# Antibody Fv variants against a bacterial plasmid stabilization system protein

The antibody covered a surface made mostly of loops on its target, a bacterial plasmid stabilization system protein. One loop presented a mixture of nonpolar and charged side chains, and the C-terminal tail supplied much of the remaining surface.

Target sequence: MPHVIVTAGAAEGLERCRQFLATKAPEAARRAGQAIERQLRLLETAPDIGRPFPEMPELRELVIAFGDSGYVALYRHEPTADAVYVLAFRHQKEAGY

Starting design: VH: EVQLVQSGAEVKKPGESLKISCKGSGYRFAGYGIAWVRQMPGKGLEWMGMIELVISDTRYSPSFQGQVTISADKSITTAYLQWSSLKASDTAMYYCARLVNERGSRLDYWGQGTLVTVSS VL: DIVMTQTPLSSPVTLGQPASISCRSSQSLVDSDGYNGLSWLQQRPGQPPRLLIYKASNRFSGVPDRFSGSGAGTDFTLKISRVEAEDVGVYYCMQGLRLPRTFGGGTKVEIK

Computed backbone of the complex, before any changes:
Amino acid sequence: MPHVIVTAGAAEGLERCRQFLATKAPEAARRAGQAIERQLRLLETAPDIGRPFPEMPELRELVIAFGDSGYVALYRHEPTADAVYVLAFRHQKEAGY
Amino acid sequence: EVQLVQSGAEVKKPGESLKISCKGSGYRFAGYGIAWVRQMPGKGLEWMGMIELVISDTRYSPSFQGQVTISADKSITTAYLQWSSLKASDTAMYYCARLVNERGSRLDYWGQGTLVTVSS
Amino acid sequence: DIVMTQTPLSSPVTLGQPASISCRSSQSLVDSDGYNGLSWLQQRPGQPPRLLIYKASNRFSGVPDRFSGSGAGTDFTLKISRVEAEDVGVYYCMQGLRLPRTFGGGTKVEIK
């Protein structure tokens, strides 16, 4: 069962998303954090569940539903290291990470 | 709003080195990629390669692998295209463009171009 | 590499008349989500390229609605419903599905 590792790039994206929502709706920000944590934990048991990233198919995207929108985590499954590296994170409506 | 501003025209001799720049503004630079595109005089567009800043990953077209170096400095929101030894055949217009690496990847905003002339 | 083939090479058009440009890819451009990774670019004389259409049919911000894109899979079309003087230039298709990214050879639109 691979360990899920949040890299600096993903941590920055997570904090950016948390701050944006927390400014508007602190209770929703807490619920979003819980939903994100649960969904990232799925990668421990189903590391290939994310959709392939079109231009770099060795990377995958996990779509995380929340309310009427959601988030996207960019990750790589490394079987040889028994790890999943979460590389970047964004809100679904952002064009780039 | 979103702008990519490239360094000015260059006149060089064969064998000289060169580093041209592309400065992004009006958006979160580190969240996108930058692609470099060559246009030889009177010719079409050629994709040279890219840097995907979100993961610090650089990819090159096979035709340009080992011929140029693509890099970036996130702290000054600037990408670079660099030659260690220019050839006369490197005479061309060079564009940078912002890469949106979403489904149906695209080059949405373009720099004004940098004309590089290499002649004796 | 995915080869992108444009026709015609040159499209002389009477002002106010429609123009149609074809792009064919050597492989399907449909990604795993069902979207077509096809863009159309315009390069006016002496200017950098600009994005017109992405995902085969989505008009980019600020692009006039006389430009439309259609097609799927391997066959794509850019249409200009009524050509204006500022539409003179070279039009390129580009695939964004696989590395390296590749462009069509270009289609010159000019007023006759």
């Amino acid at each position: 069962m691979p360990h899920v590792i949040v890299t600096a790039g993903a941590a920055e994206g997570l904090e950016r998303c948390r701050q944006f929502l927390a400014t508007k709706a602190p209770e929703a920000a807490r619920r979003a954090g819980q939903a994100i944590e649960r969904q990232l934990r799925l990668l421990e048991t189903a590391p290939d569940i994310g959709r392939p990233f079109p231009e770099m198919p060795e990377l995958r995207e996990l779509v995380i539903a929340f309310g009427d929108s959601g988030y996207v985590a960019l990750y790589r499954h490394e079987p040889t290291a028994d790890a999943v590296y979460v590389l970047a994170f964004r809100h679904q409506k952002e064009a780039g990470y | 709003e979103v702008q990519l501003v490239q360094s000015g025209a260059e006149v060089k001799k064969p064998g000289e080195s060169l580093k041209i720049s592309c400065k992004g503004s009006g958006y979160r630079f580190a969240g996108y990629g930058i692609a470099w595109v060559r246009q030889m005089p009177g010719k079409g567009l050629e994709w040279m390669g890219m840097i995907e800043l979100v993961i610090s990953d650089t990819r090159y077209s096979p035709s340009f692998q080992g011929q140029v170096t693509i890099s970036a400095d996130k702290s000054i929101t600037t990408a670079y295209l660099q030659w260690s030894s220019l050839k006369a055949s490197d005479t061309a217009m060079y564009y940078c463009a912002r890469l949106v690496n979403e489904r149906g990847s695209r080059l949405d905003y373009w720099g004004q171009g940098t004309l590089v002339t290499v002649s004796s | 590499d995915i080869v992108m083939t444009q026709t015609p090479l040159s499209s002389p058009v009477t002002l106010g008349q429609p123009a149609s440009i074809s792009c064919r890819s050597s492989q399907s451009l449909v990604d795993s989500d069902g979207y077509n990774g096809l863009s159309w670019l315009q390069q006016r004389p002496g200017q950098p390229p600009r994005l017109l259409i992405y995902k085969a049919s989505n008009r980019f911000s600020g692009v006039p609605d006389r430009f439309s894109g259609s097609g799927a899979g391997t066959d794509f079309t850019l249409k200009i419903s009524r050509v204006e003087a500022e539409d003179v230039g070279v039009y390129y298709c580009m695939q964004g599905l696989r590395l390296p990214r590749t462009f069509g050879g270009g289609t010159k639109v000019e007023i006759k």

Residues were numbered sequentially along each chain, with antibody residues marked heavy or light. All structures were computed, and each change in binding was a model's assessment of the variant's interface, not a measurement.

In the starting design, heavy CDR-H1 lay against the target's tail, Ala95 to Tyr97, and CDR-H2 covered target Met56, Leu59 and Leu87. CDR-H3 and the light chain met the target loop from Arg51 to Glu55. Each design was made from, and compared with, the best one so far, called the working design.

## Heavy G31T

Heavy G31T reduced predicted binding and was not kept. In CDR-H1, the backbone of heavy Gly31 had formed a hydrogen bond with that of target Tyr97. With threonine, the model could not place the antibody reliably. A branched side chain may have hindered the close approach that glycine allowed.

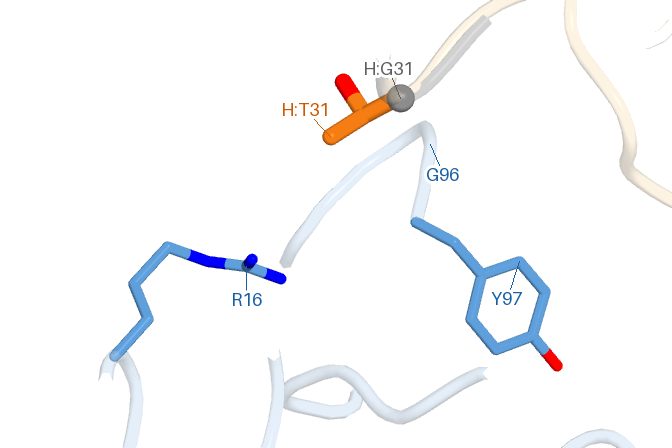
Heavy G31T is overlaid on the earlier pose, with the old residue in gray, the new side chain in orange, and target Arg16, Gly96 and Tyr97 in blue. Throughout, dashed lines are the polar contacts of just the one model drawn; a bond that most other predictions lack is treated as absent in the text.

## Light L99R

The predicted effect of light L99R was negative. Light Leu99, in CDR-L3, had only grazed target Glu55. Although arginine might have paired with that acid, no dependable pose emerged, and the slight original contact did not explain the loss. Leucine was retained.

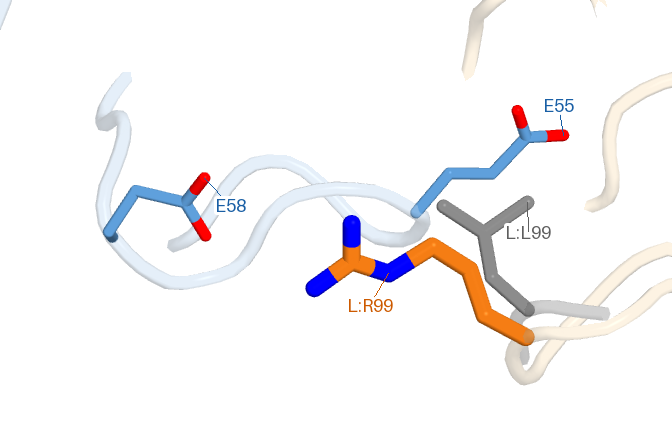
Light L99R is superimposed on the earlier pose beside target Glu55 and Glu58.

## Heavy S105M

With heavy S105M, predicted binding was reduced. Heavy Ser105 in CDR-H3 had formed a hydrogen bond with target Glu55, whereas the mutant's placement was uncertain. Methionine's greater bulk and lack of a hydroxyl probably suited this polar spot less well. The working design remained the starting one.

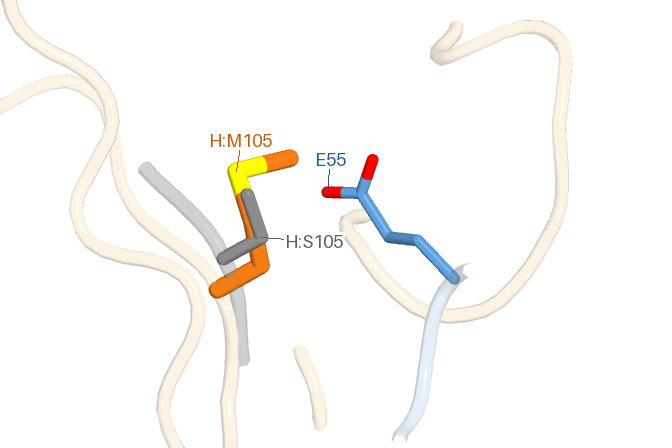
Heavy S105M is shown with target Glu55.

## Light L97F

Light L97F improved predicted binding and entered the working design. In CDR-L3, light Leu97 had made marginal contact with target Pro54 and Glu55, and the phenylalanine only brushed target Pro54. Aromatic rings often pack well against proline, but so faint a contact left the gain largely unexplained.

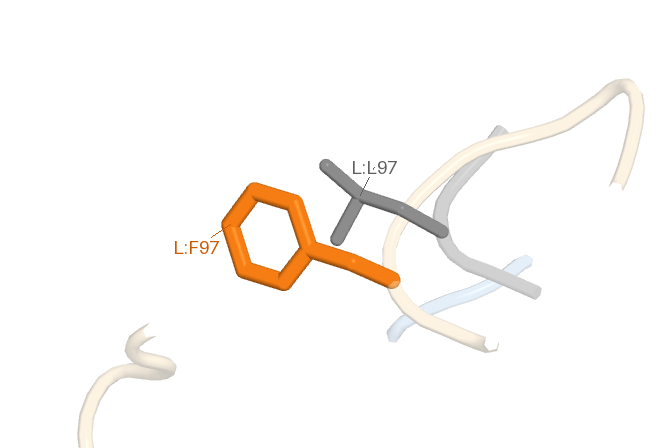
Light L97F is shown with no target residue near enough to draw.

## Heavy V54I and I55W

Together, heavy V54I and I55W left predicted binding essentially unchanged, and neither was kept. In CDR-H2, heavy Val54 had rested on target Tyr97, and heavy Ile55 on target Met56 and Leu87. The mutant adopted a different pose, with heavy Ile54 just reaching target Ala11 and heavy Trp55 lying against target Val6, Glu37 and Leu40. The similar outcome therefore did not show that the original site could accommodate the larger pair.

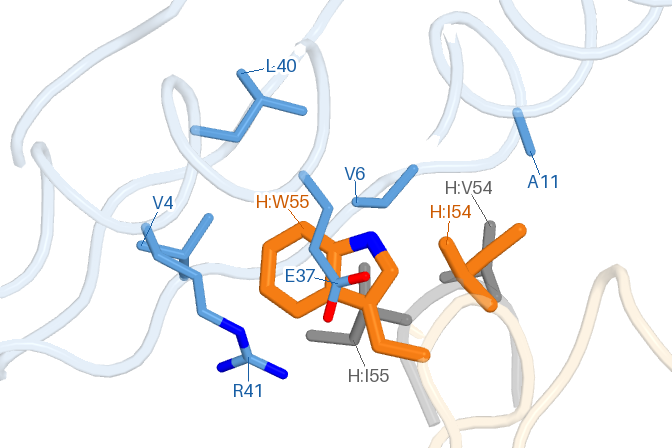
Heavy V54I and I55W are shown with the earlier antibody overlaid on the new pose, near target Val6, Ala11, Glu37 and Leu40.

## Heavy R59F

Heavy R59F had a strongly negative predicted effect and was discarded. Heavy Arg59 in CDR-H2 had formed a salt bridge with target Glu58, and the mutant could not be positioned with confidence. Phenylalanine offered no charge to pair with the carboxylate, which suggested that the salt bridge was an important anchor.

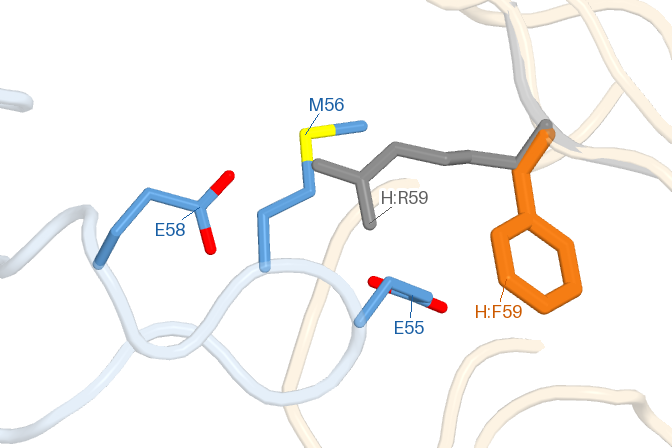
Heavy R59F is overlaid on the earlier pose with target Glu55, Met56 and Glu58.

## Heavy Y32I

Heavy Y32I greatly reduced predicted binding, so tyrosine stayed. In CDR-H1, heavy Tyr32 had lain against target Ala95 and Gly96 and hydrogen-bonded to the latter's backbone. The isoleucine design yielded no reliable complex. A flat ring with a polar tip probably matched this stretch of small residues and accessible backbone better than a branched aliphatic group did.

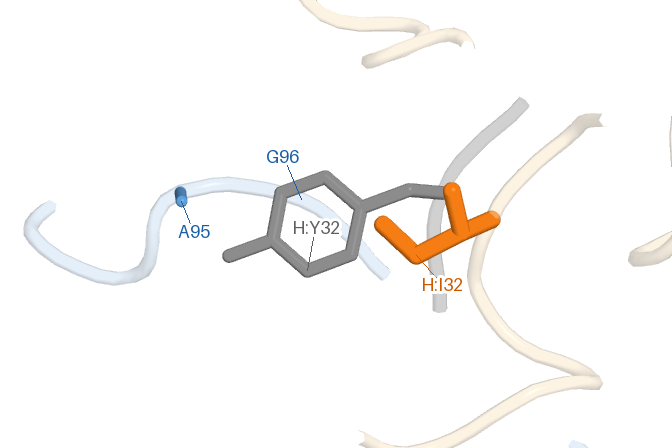
Heavy Y32I is shown beside target Ala95 and Gly96.

## Heavy D57P

For heavy D57P, the predicted effect was strongly negative. Heavy Asp57 in CDR-H2 had contacted target Met56, but with proline the antibody's position was poorly defined. Proline restricts the backbone and removes an amide hydrogen, so it may have distorted CDR-H2. The mutation was dropped.

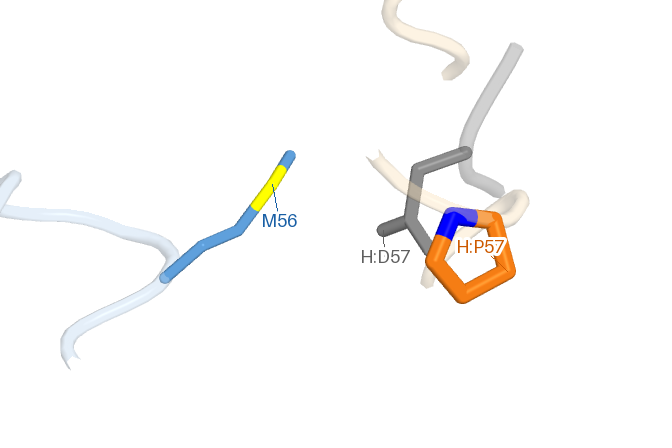
Heavy D57P is superimposed on the earlier pose next to target Met56.

## Heavy D57A

Heavy D57A reduced predicted binding and was not carried forward. Alanine preserved the contact with target Met56. New packing also appeared between heavy Ile55 and target Leu59, heavy Arg59 and target Met56, and heavy Asn101 and target Glu55. These contacts did not account for the decline. Since both replacements fared poorly, aspartate may have supported the shape or charge balance of CDR-H2.

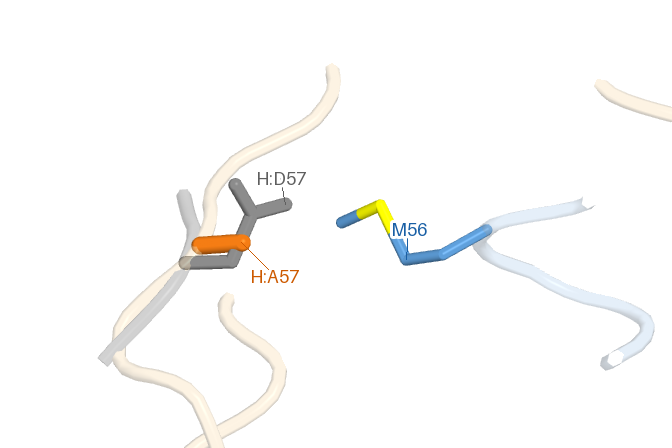
Heavy D57A is shown with target Met56.

## Heavy N101L

With heavy N101L, predicted binding was greatly improved, and the mutation joined light L97F in the working design. In CDR-H3, heavy Asn101 had packed against target Phe53. Leucine kept that contact, reached target Leu74 and Tyr97, and formed a main-chain hydrogen bond with the latter. A hydrophobic side chain probably suited this largely nonpolar cluster better than an amide, which is costly to bury.

Elsewhere, heavy Arg59 gained contact with target Met56, and heavy Arg103 with target Phe53 and Glu61. The improvement came despite a looser hold on the tail: heavy Gly31 and Tyr32 lost their hydrogen bonds to it, and heavy Tyr32 no longer rested on target Ala95.

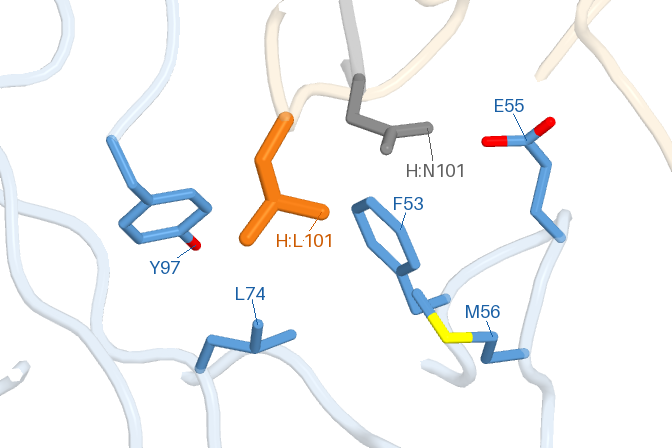
Heavy N101L is shown among target Phe53, Glu55, Met56, Leu74 and Tyr97.

## Heavy E102S

The predicted effect of heavy E102S was roughly neutral, and the working design stood. Heavy Glu102 in CDR-H3 had only skimmed target Phe53, Ala95 and Gly96. Serine formed a hydrogen bond with the backbone of target Ala95, but this brought no evident benefit.

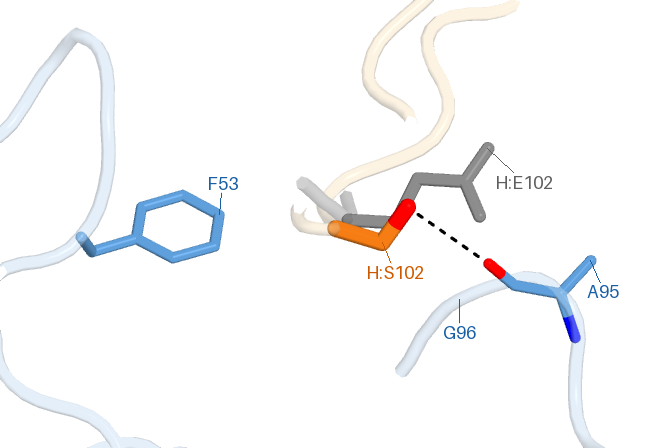
Heavy E102S is shown near target Phe53, Ala95 and Gly96.

## Heavy R103Y and light R98A

Combining heavy R103Y with light R98A sharply reduced predicted binding, and both were rejected. In CDR-H3, heavy Arg103 had hydrogen-bonded to the backbone of target Arg51 and Pro52 and formed a salt bridge with target Glu61. It had also packed against target Phe53, Pro54 and, despite their like charges, Arg51. In CDR-L3, light Arg98 had hydrogen-bonded to the backbone of target Pro54.

The double mutant gave no trustworthy pose. Loss of these polar links was a plausible cause, but the contributions of the two mutations could not be separated.

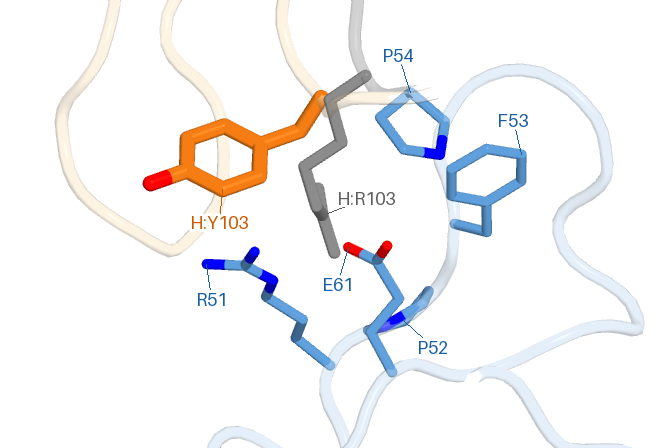
Heavy R103Y is shown with target Arg51, Pro52, Phe53, Pro54 and Glu61.

## Heavy V54I

With heavy V54I alone, predicted binding was about unchanged. Valine and isoleucine both sat against target Ala88 and Tyr97, so the extra carbon appeared to be tolerated without finding a new partner. Valine was retained.

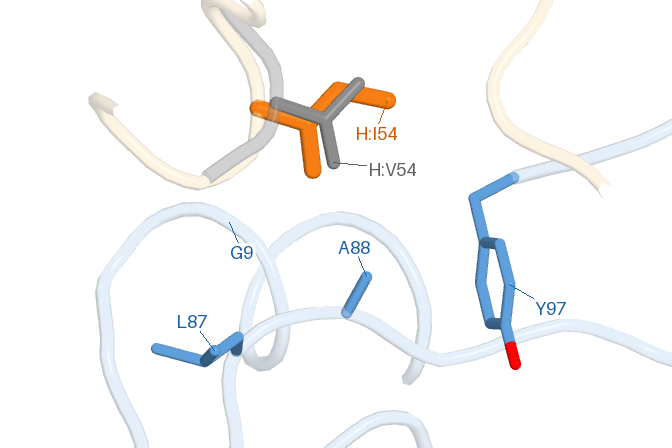
Heavy V54I is shown beside target Gly9, Leu87, Ala88 and Tyr97.

## Heavy E52L and E102S

Heavy E52L with E102S had a positive predicted effect, and both entered the working design. Heavy Glu52 in CDR-H2 had lacked a consistent target contact, whereas leucine packed against target Met56. Heavy Ser102 lightly touched target Phe53 and Arg90, remaining as peripheral as the glutamate had been.

Heavy Gly31 and Tyr32 recovered their lost contacts with the tail. Meanwhile, heavy Ile55 lost target Met56, and heavy Leu101 lost both its packing and its hydrogen bond with target Tyr97. Because heavy E102S alone had been neutral, the nonpolar pairing of leucine with methionine was the likelier source of the gain, although a joint effect could not be excluded.

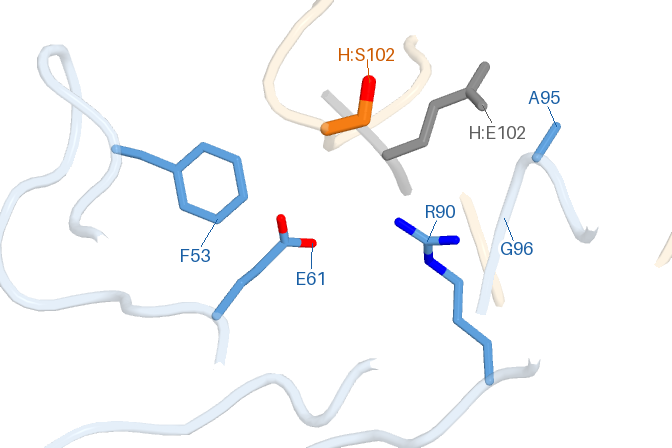
Heavy E102S is shown with target Phe53, Glu61, Arg90, Ala95 and Gly96.

## Heavy R103Q

Heavy R103Q greatly reduced predicted binding and was not kept. Heavy Arg103 had lain against target Arg51 and hydrogen-bonded to the backbone of target Pro52. Glutamine bonded instead to the backbone of target Ala95.

Heavy Leu101, Ser102 and Ser105 gained hydrogen bonds to target Tyr97, Ala95 and Glu55, respectively, while heavy Arg28, Gly31 and Tyr32 lost theirs to the tail. Removing an apparent charge repulsion thus did not help. The long arginine may have held CDR-H3 on the target loop in an arrangement that glutamine could not maintain.

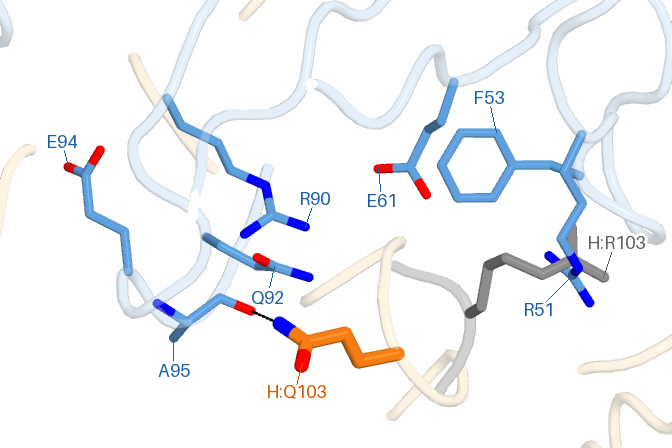
Heavy R103Q is shown among target Arg51, Phe53, Glu61, Arg90 and Ala95.

## The resulting design and the target's preferences

The best design carried light L97F and heavy E52L, N101L and E102S. Its predicted binding was greatly improved over the start, and its interface was modelled with confidence.

Final design: VH: EVQLVQSGAEVKKPGESLKISCKGSGYRFAGYGIAWVRQMPGKGLEWMGMILLVISDTRYSPSFQGQVTISADKSITTAYLQWSSLKASDTAMYYCARLVLSRGSRLDYWGQGTLVTVSS VL: DIVMTQTPLSSPVTLGQPASISCRSSQSLVDSDGYNGLSWLQQRPGQPPRLLIYKASNRFSGVPDRFSGSGAGTDFTLKISRVEAEDVGVYYCMQGFRLPRTFGGGTKVEIK

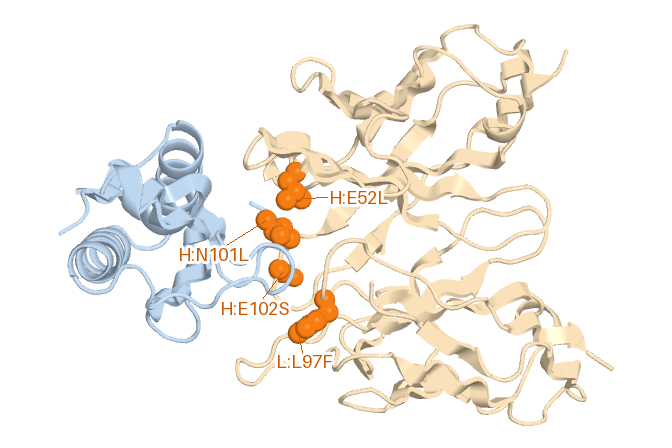
The whole final complex is shown with the target in pale blue, the antibody in pale orange and the side chains that differ from the start as orange spheres.

The predictions favored nonpolar side chains facing the target's hydrophobic residues. The clearest case was leucine at heavy 101, against target Phe53 and Leu74. Phenylalanine at light 97, which ultimately rested on target Pro54, also helped, as leucine at heavy 52 probably did against target Met56.

Around these contacts, the predictions favored arginine at heavy 59 to pair with target Glu58, and at heavy 103 to reach the backbone of target Pro52. The tail was best served by glycine at heavy 31 and tyrosine at heavy 32. They disfavored replacing these four residues or heavy Asp57, as well as introducing methionine at heavy 105 or arginine at light 99. Overall, the modelled target preferred added hydrophobic packing with the surrounding polar anchors left in place.